Engineer: The surface this binder has to cover belongs to a DUF3052 domain-containing protein, and it is mixed: a helix face carrying both acidic and basic groups, a strand edge with small and greasy side chains, and loops near the start of the chain. The binder is a 72-residue minibinder. Here are the sequences.

Target: MTTPAGYSGTPLWKKLGLKPGMRAQLLHADPGWRIPLDEPGAPDPIDWLEPGDDGPAALVLAFYREAADYLGELDAIGARIRPDGMLWAAWPRRAAGHVSDIDENLLRDAALDRGLVDVKVAALSTDWSGLKIVWRRENR

Starting binder: PLSEEELFRRLKRYFLRRYKFYAKRYGDPYFYYRMLEVTNLKSLRRAAEEYRRHFGIDYDFDPDFEDFDFDD

Predicted starting complex, target first:
């Protein structure tokens, strides 16, 4: 079960910007991981895309443990979220003692190289940091 | 929940790191120096908004900041 992390207790669906009617997708999530939606005010319905679905998405939450996987997928995900969707790129949270070859600036730099831009950083859980990435206005 | 003073301190540290990255990438330290000058949440929000307008970054702005992960 995933509980809110961070300072305010804000539900994860609200941190992510999940809204009713969105086509939303989880990629590379640990087995059983989910966005809790059994709370007051949680969005309903959500059009959950299967991991293999490569169609348009309003929100993609993708978990990365290796930078190469993020870099290898970013172009394809970018195309899927264009023009108004979002990618939340999640990486192991250093505040929880995790180590990886991913940091916020690596994610940001690659996004900026492709005409995307990071707009928010958040703790998604005790174990995962997330960076919200969208198309820059001029590239939509 | 964090006090306003603690929230400000953590946000300033985060935005200084972020704008230092942008200063290096774009060769322009202006926004980094503007962030060094802020003294409270109000001036911090103003500096962050100035940056967004300058670079044409059009995204859902969340002024609450309480969801930011400062510790990574």
């Amino acid at each position: 079960m995933t509980t809110p992390a961070g300072y305010s207790g804000t539900p994860l669906w609200k941190k992510l910007g999940l809204k009713p009617g969105m086509r939303a997708q989880l990629l590379h999530a640990d087995p059983g991981w989910r966005i809790p939606l059994d709370e007051p005010g949680a969005p309903d319905p959500i059009d959950w895309l299967e991991p293999g679905d490569d169609g348009p998405a309003a929100l993609v939450l993708a978990f990365y443990r290796e930078a190469a996987d993020y870099l290898g997928e970013l172009d394809a995900i970018g195309a899927r979220i264009r023009p108004d969707g979002m990618l939340w790129a999640a990486w192991p949270r250093r505040a929880a003692g995790h180590v990886s070859d991913i940091d916020e600036n690596l994610l940001r730099d690659a996004a900026l190289d492709r005409g995307l831009v990071d707009v928010k950083v958040a703790a998604l859980s005790t174990d995962w940091s997330g960076l919200k990435i969208v198309w820059r206005r001029e590239n939509r | 929940p964090l006090s306003e003073e603690e929230l400000f301190r953590r946000l300033k540290r985060y935005f200084l790191r972020r704008y230092k990255f942008y200063a290096k990438r774009y060769g322009d330290p202006y926004f980094y120096y503007r962030m060094l000058e802020v003294t409270n949440l109000k001036s911090l929000r103003r500096a962050a908004e100035e940056y967004r307008r300058h670079f044409g970054i059009d995204y859902d702005f969340d002024p609450d900041f309480e969801d930011f992960d400062f510790d990574d």

Engineer: What does that surface offer, residue by residue?

Analyst: On the target's helices, E104 and D109 are acidic, R108 and R137 basic, and L112 greasy. Its strands bring V117, V119, V121, A122 and A123, with D118 and K120 among them. Its loops add G6, Y7, S8, T10, R93, R136 and R140. All structures and binding effects discussed here are computed predictions; none has been measured.

Engineer: The first variant is P1H+P63E, at the binder's front loop and in helix 4. How does it fare?

Analyst: The modelled interface improves, and this variant becomes the current lead. The contacts don't explain why. P1 only grazes the target's Y7, H1 only grazes its S8, and neither P63 nor E63 holds a steady contact. Elsewhere, the binder's R52 gains a hydrogen bond to the backbone of the target's V119, and the binder's D71 settles against A95.

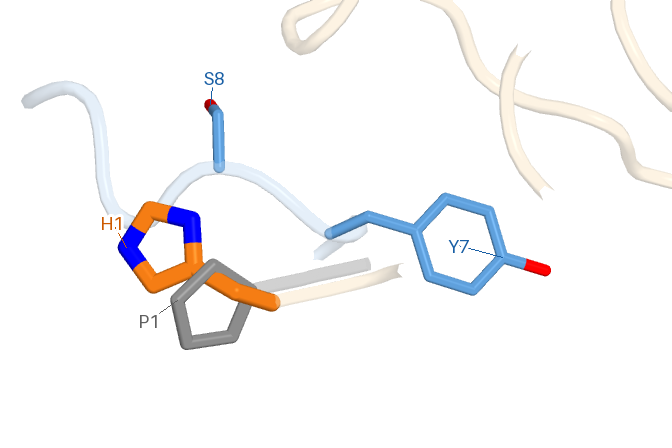
P1H on the binder, with the old side chain in gray, the new one in orange and the target's Y7 and S8 in blue. Only one of the repeated predictions is pictured each time, with dashes for its possible hydrogen bonds; the description keeps to bonds found in a majority of the models.

Engineer: Next, H1M+R25T, the second mutation being in helix 1.

Analyst: Predicted binding is much weaker, so the lead stays. R25 forms salt bridges with the target's D109 and D113 and lies against L112; T25 only brushes D109. Losing a positive charge that faces two acids is a likely reason. M1 makes no more than a light touch on Y7, and the two mutations aren't separated.

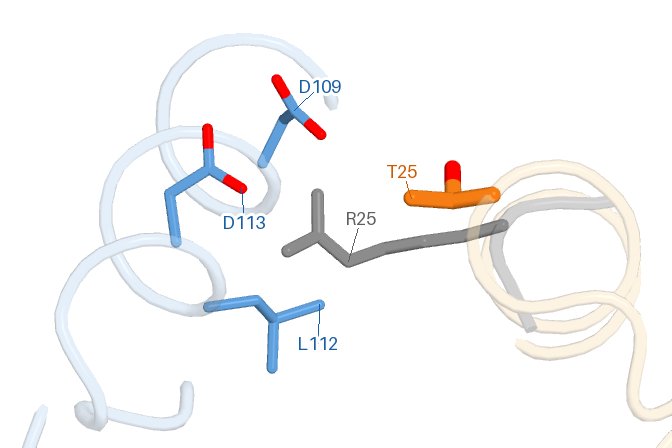
R25T on the binder, beside the target's D109, L112 and D113.

Engineer: And Y14F+Y22L, both in helix 1?

Analyst: This variant scores below the current lead, which is kept. Y14 hydrogen-bonds to the target's E104 and R108 and packs against E104 and V121. F14 keeps only the V121 packing, since without a hydroxyl it can't make those hydrogen bonds, which probably hurts. Y22 has no steady contact in the lead, and L22 adds only faint ones to R108 and L112. The binder's F55 also loses its packing on V117 and R136.

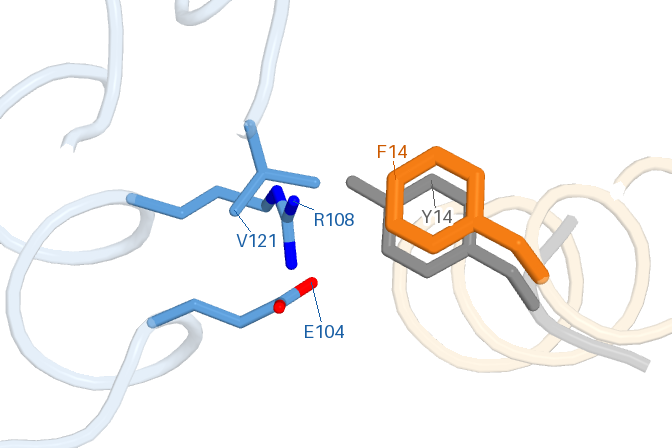
Y14F on the binder, with the target's E104, R108 and V121.

Engineer: What about F55D+G56D, where helix 3 runs into a loop?

Analyst: Predicted binding is essentially unchanged, and the lead isn't replaced. F55 packs on the target's V117 and R136; D55 swaps that for a salt bridge with R136. G56 pairs backbone to backbone with R137, while D56 forms a salt bridge with it. New charge pairs may offset the lost packing, along with lost hydrogen bonds from the binder's R18 and R52.

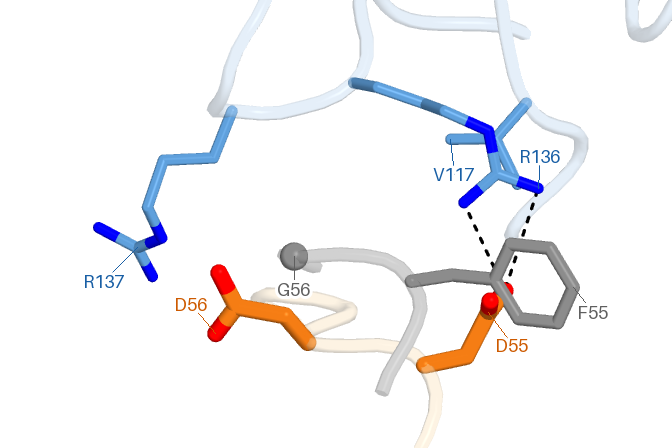
F55D and G56D on the binder, facing the target's V117, R136 and R137.

Engineer: Now F21Y+D72V, one in helix 1 and one at the far end of the chain.

Analyst: The modelled interaction gets stronger, and this variant is the new lead. F21 packs on the target's N105, R108 and D109. Y21 keeps N105 and D109 and adds a hydrogen bond to D109. D72 has no steady contact, whereas V72 packs on W91, E104 and V121. A polar hydroxyl near an acid and a greasy side chain near V121 both look suitable, but the gain can't be divided between them. The binder's Y26 also picks up a hydrogen bond to D109.

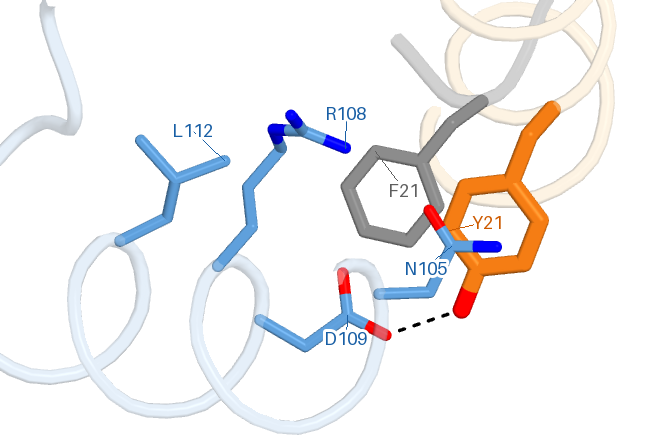
F21Y on the binder, near the target's N105, R108, D109 and L112.

Engineer: Onto that lead, L11F+R53D+F55L, in helices 1 and 3.

Analyst: The modelled interface deteriorates, and the variant is dropped. D53 does gain a salt bridge and a backbone hydrogen bond to the target's R137, and F11 lightly touches Y7. But F55 packs on L112, V117 and R136, while L55 packs only on V117, with its backbone hydrogen-bonding to R136. The smaller, non-aromatic side chain may cover too little, though three mutations are mixed here.

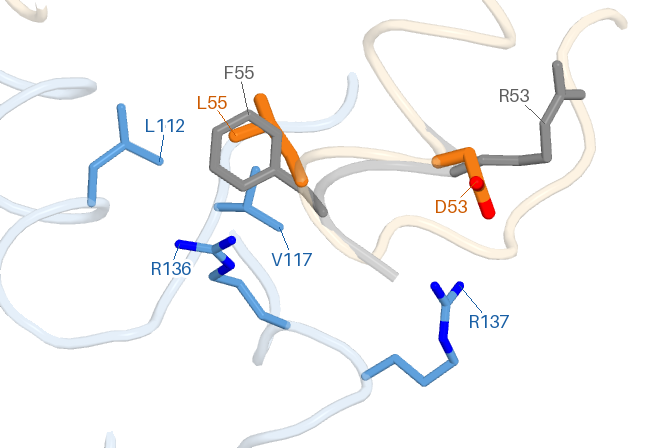
F55L and R53D on the binder, with the target's L112, V117, R136 and R137.

Engineer: R18N+E66S, in helix 1 and a late loop?

Analyst: Predicted binding is sharply reduced, and the lead stands. R18 has a salt bridge with the target's D118, although it also sits close to the like-charged R108. N18 is uncharged and barely reaches E104 and R108, so the lost charge pair is a plausible cause. E66 makes only light contact with Y7 and S8, and S66 none. The binder's Y14 also loses its hydrogen bond to R108.

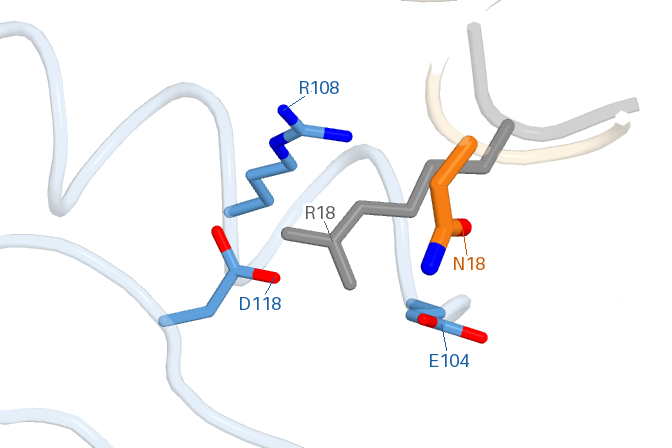
R18N on the binder, with the target's E104, R108 and D118.

Engineer: R10Y+E66Q returns to the same loop, with a helix 1 mutation alongside.

Analyst: This one scores far below the current lead, which is retained. The contacts explain little. R10 merely skims the target's Y7, and Y10 has no steady contact. Q66 even gains backbone hydrogen bonds to Y7 and S8. The one listed loss elsewhere is the hydrogen bond from the binder's D71 to Y7, which seems small beside so large a drop.

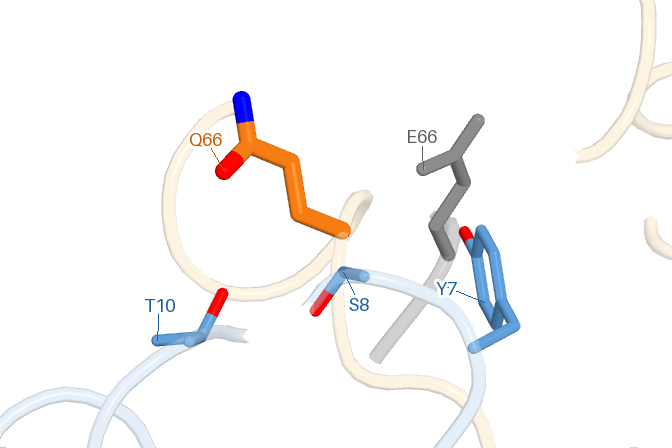
E66Q on the binder, around the target's Y7, S8 and T10.

Engineer: R25Y+Y26F+D69Y puts three mutations into helix 1 and the final loop.

Analyst: Predicted binding falls steeply, and the lead is unchanged. The model doesn't settle on a dependable placement for this variant, so its new contacts can't be read. What is at stake is clear: R25 has a salt bridge with the target's D109, Y26 hydrogen-bonds to D109 and packs on L112, and D69 has a salt bridge with R93, a hydrogen bond to S129 and backbone pairing with V121. Replacing both charged residues probably costs a good deal, but no single mutation can be blamed.

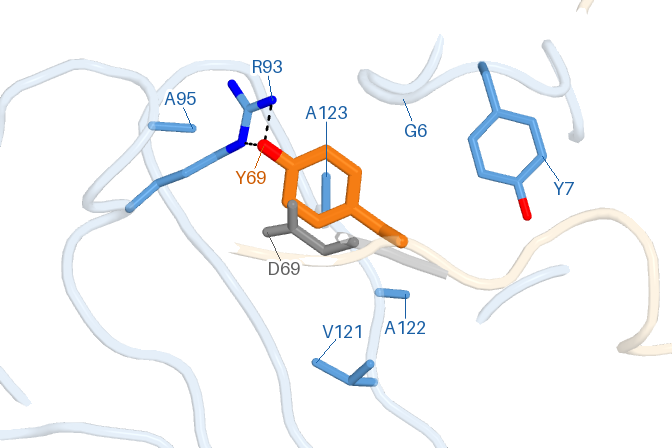
D69Y on the binder, with the target's G6, Y7, R93, A95, V121, A122 and A123.

Engineer: D58N+D67L, both in loops?

Analyst: Much weaker predicted binding, so the lead holds. D58 forms salt bridges with the target's R137 and R140; N58 just touches R140. D67 hydrogen-bonds to S8 and T10 and has a salt bridge with K120, whereas L67 keeps only the packing on T10 and K15. Both mutations remove a negative charge from beside basic residues, which likely explains much of the fall.

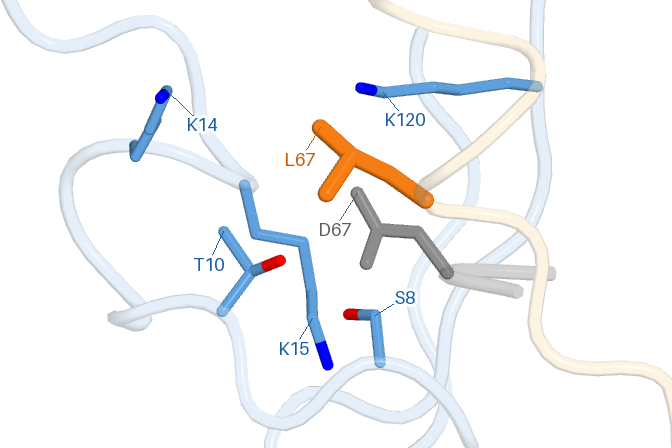
D67L on the binder, among the target's S8, T10, K14, K15 and K120.

Engineer: Then D58T+D67E, which keeps an acid at 67.

Analyst: Predicted binding again drops heavily, and the lead remains. E67 preserves the salt bridge with the target's K120 and packs on T10, K15 and K120, but the hydrogen bonds to S8 and T10 are gone. T58 has no steady contact, so the salt bridges to R137 and R140 disappear. Charge alone at 67 doesn't rescue the variant; the longer side chain may fit less well, and the loss of D58 is mixed in.

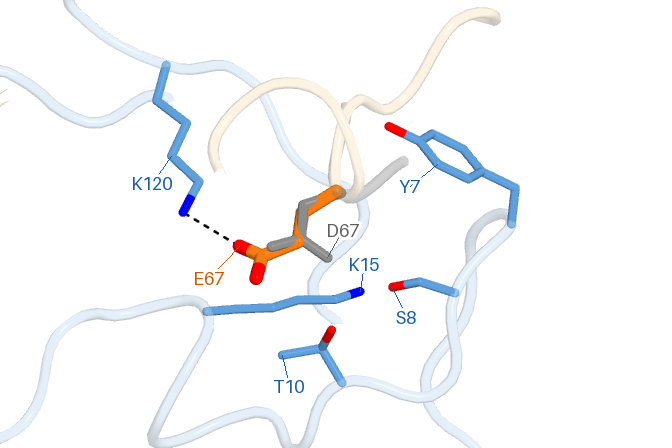
D67E on the binder, with the target's Y7, S8, T10, K15 and K120.

Engineer: Y21E+D64L+F68L changes helix 1, helix 4 and the final loop.

Analyst: The modelled interaction gets far weaker, and the lead is kept. Y21 packs on the target's N105 and D109 and hydrogen-bonds to D109. E21 keeps only N105, and a negative charge near D109 should be unwelcome. L64 gains packing on K120, and L68 stays on V121 as F68 did. Hydrogen bonds from the binder's Y14 to R108 and Y26 to D109 also vanish.

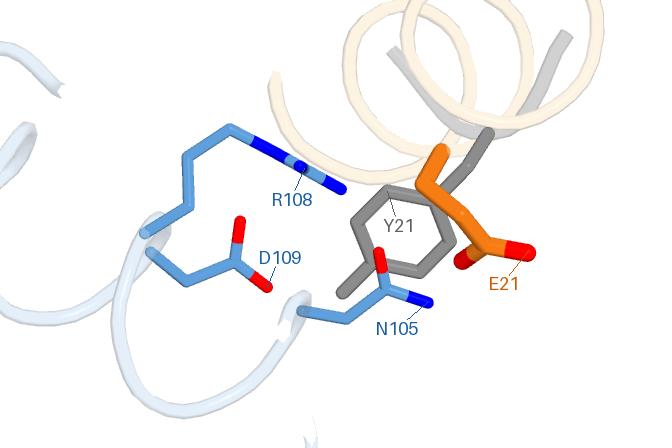
Y21E on the binder, near the target's N105, R108 and D109.

Engineer: Y26W+F55L, in helices 1 and 3?

Analyst: It scores well below the current lead and goes no further. W26 still packs on the target's L112 but lacks the hydrogen bond Y26 makes to D109. L55 keeps V117 and a backbone hydrogen bond to R136, losing the packing on L112 and R136. Less polar contact at 26 and less aromatic cover at 55 could both contribute. New contacts from the binder's Y22 to R108 and D118 don't make up for it.

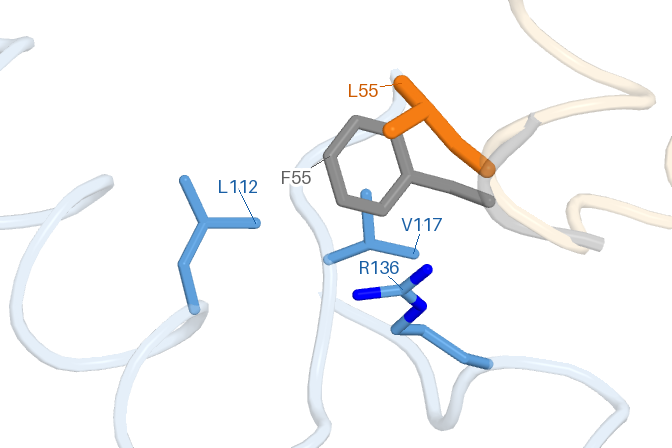
F55L on the binder in the variant with Y26W, with the target's L112, V117 and R136.

Engineer: F55L+F70G pairs that helix 3 mutation with one in the final loop.

Analyst: Predicted binding is greatly reduced, leaving the lead in place. L55 now has only glancing contact with the target's V117, R136 and R137, and G70 gives up the packing of F70 on Y7. Both mutations remove bulk, a reasonable explanation, but the pair doesn't show which matters more. The binder's Y26 also loses its contacts with D109 and L112.

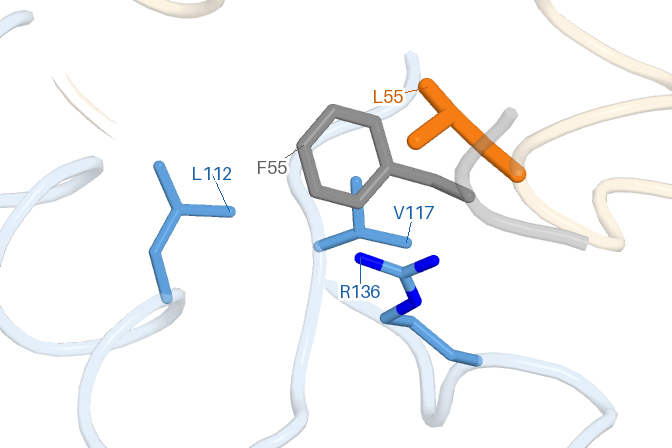
F55L on the binder in the variant with F70G, with the target's L112, V117 and R136.

Engineer: R18H+E37A+F70G touches helix 1, helix 2 and that loop.

Analyst: The modelled interface improves, making this the current lead. R18 sits near the like-charged R108 of the target while holding a salt bridge with D118. H18 gives up D118 but hydrogen-bonds to R108 and packs on it, perhaps easing the charge clash. E37 and A37 both lack steady contacts, and G70 loses Y7. The binder's D69 gains a salt bridge with K15 and a hydrogen bond to the backbone of A123. The three mutations share the credit.

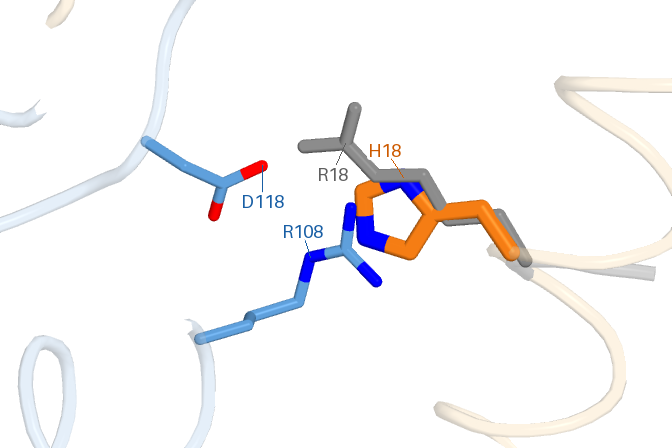
R18H on the binder, with the target's R108 and D118.

Engineer: F55A+D69N, tested on that lead?

Analyst: Predicted binding is far weaker, and the variant is set aside. D69 has a salt bridge with the target's K15 and hydrogen bonds to S8 and the backbone of A123; N69 only packs on Y7. A55 loses all the side-chain packing of F55 and keeps a backbone hydrogen bond to R136. Lost charge and lost bulk both plausibly count.

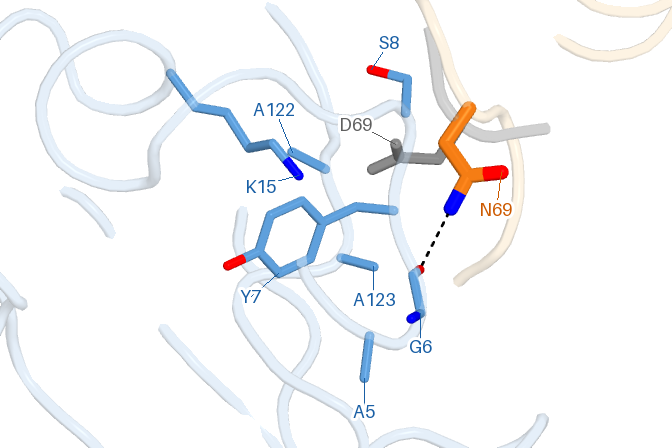
D69N on the binder, with the target's A5, G6, Y7, S8, K15, A122 and A123.

Engineer: And G56I+F65Y, in the loop after helix 3 and in helix 4?

Analyst: The modelled interface deteriorates badly, so the lead survives. The whole binder shifts on the target. G56 loses its backbone pairing with R137, while I56 packs on V119 and V134. F65 packs on K120, but Y65 has no steady contact. Bulk at 56 may disturb the fit, though the mutations aren't separated.

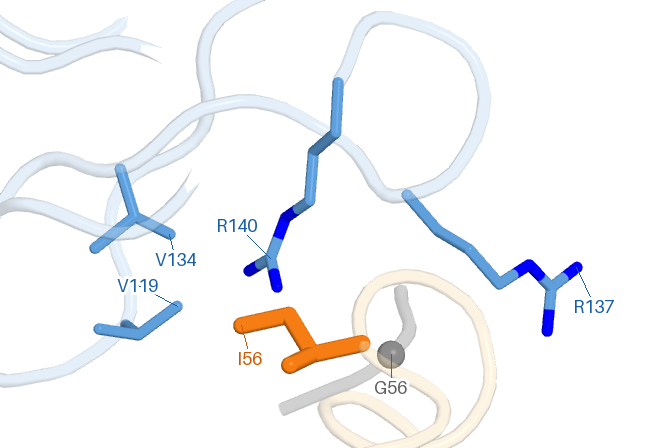
G56I on the binder, with the old binder laid onto the new pose and the target's V119, V134, R137 and R140 shown.

Engineer: Which design is best overall?

Analyst: The variant that introduced R18H+E37A+F70G, which also carries P1H, P63E, F21Y and D72V. Its predicted binding is far stronger than the starting design's, and its modelled interface is confident.

Final binder: HLSEEELFRRLKRYFLRHYKYYAKRYGDPYFYYRMLAVTNLKSLRRAAEEYRRHFGIDYDFDEDFEDFDGDV

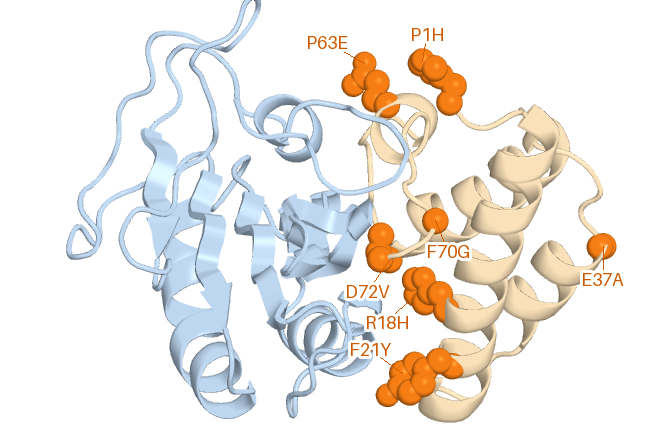
The whole final complex, with the target in pale blue, the binder in pale orange and the side chains that differ from the start as orange spheres.

Engineer: So what does this target want from a binder?

Analyst: The predictions favor matching its charges. Along helix 1, they favor a basic residue at 25 facing the target's D109, and tyrosines at 14, 21 and 26 that combine packing with hydrogen bonds to E104, R108 or D109. An acid at 21 looks unwise. At 18, histidine beside R108 appears in the best design, while asparagine appears in a much weaker one.

In the loops, aspartate suits 58, 67 and 69, near R140, T10 and K15. Neutral replacements there all come with large predicted losses, and glutamate at 67 doesn't help. At 55, phenylalanine covers L112, V117 and R136; every variant with leucine or alanine there does worse, while aspartate, paired with G56D, merely ties. Glycine at 56 is safer than isoleucine.

Most of these lessons come from combined mutations, so they are leads to test one at a time. Position 70 shows why: F70G appears in both a much weaker variant and the best one.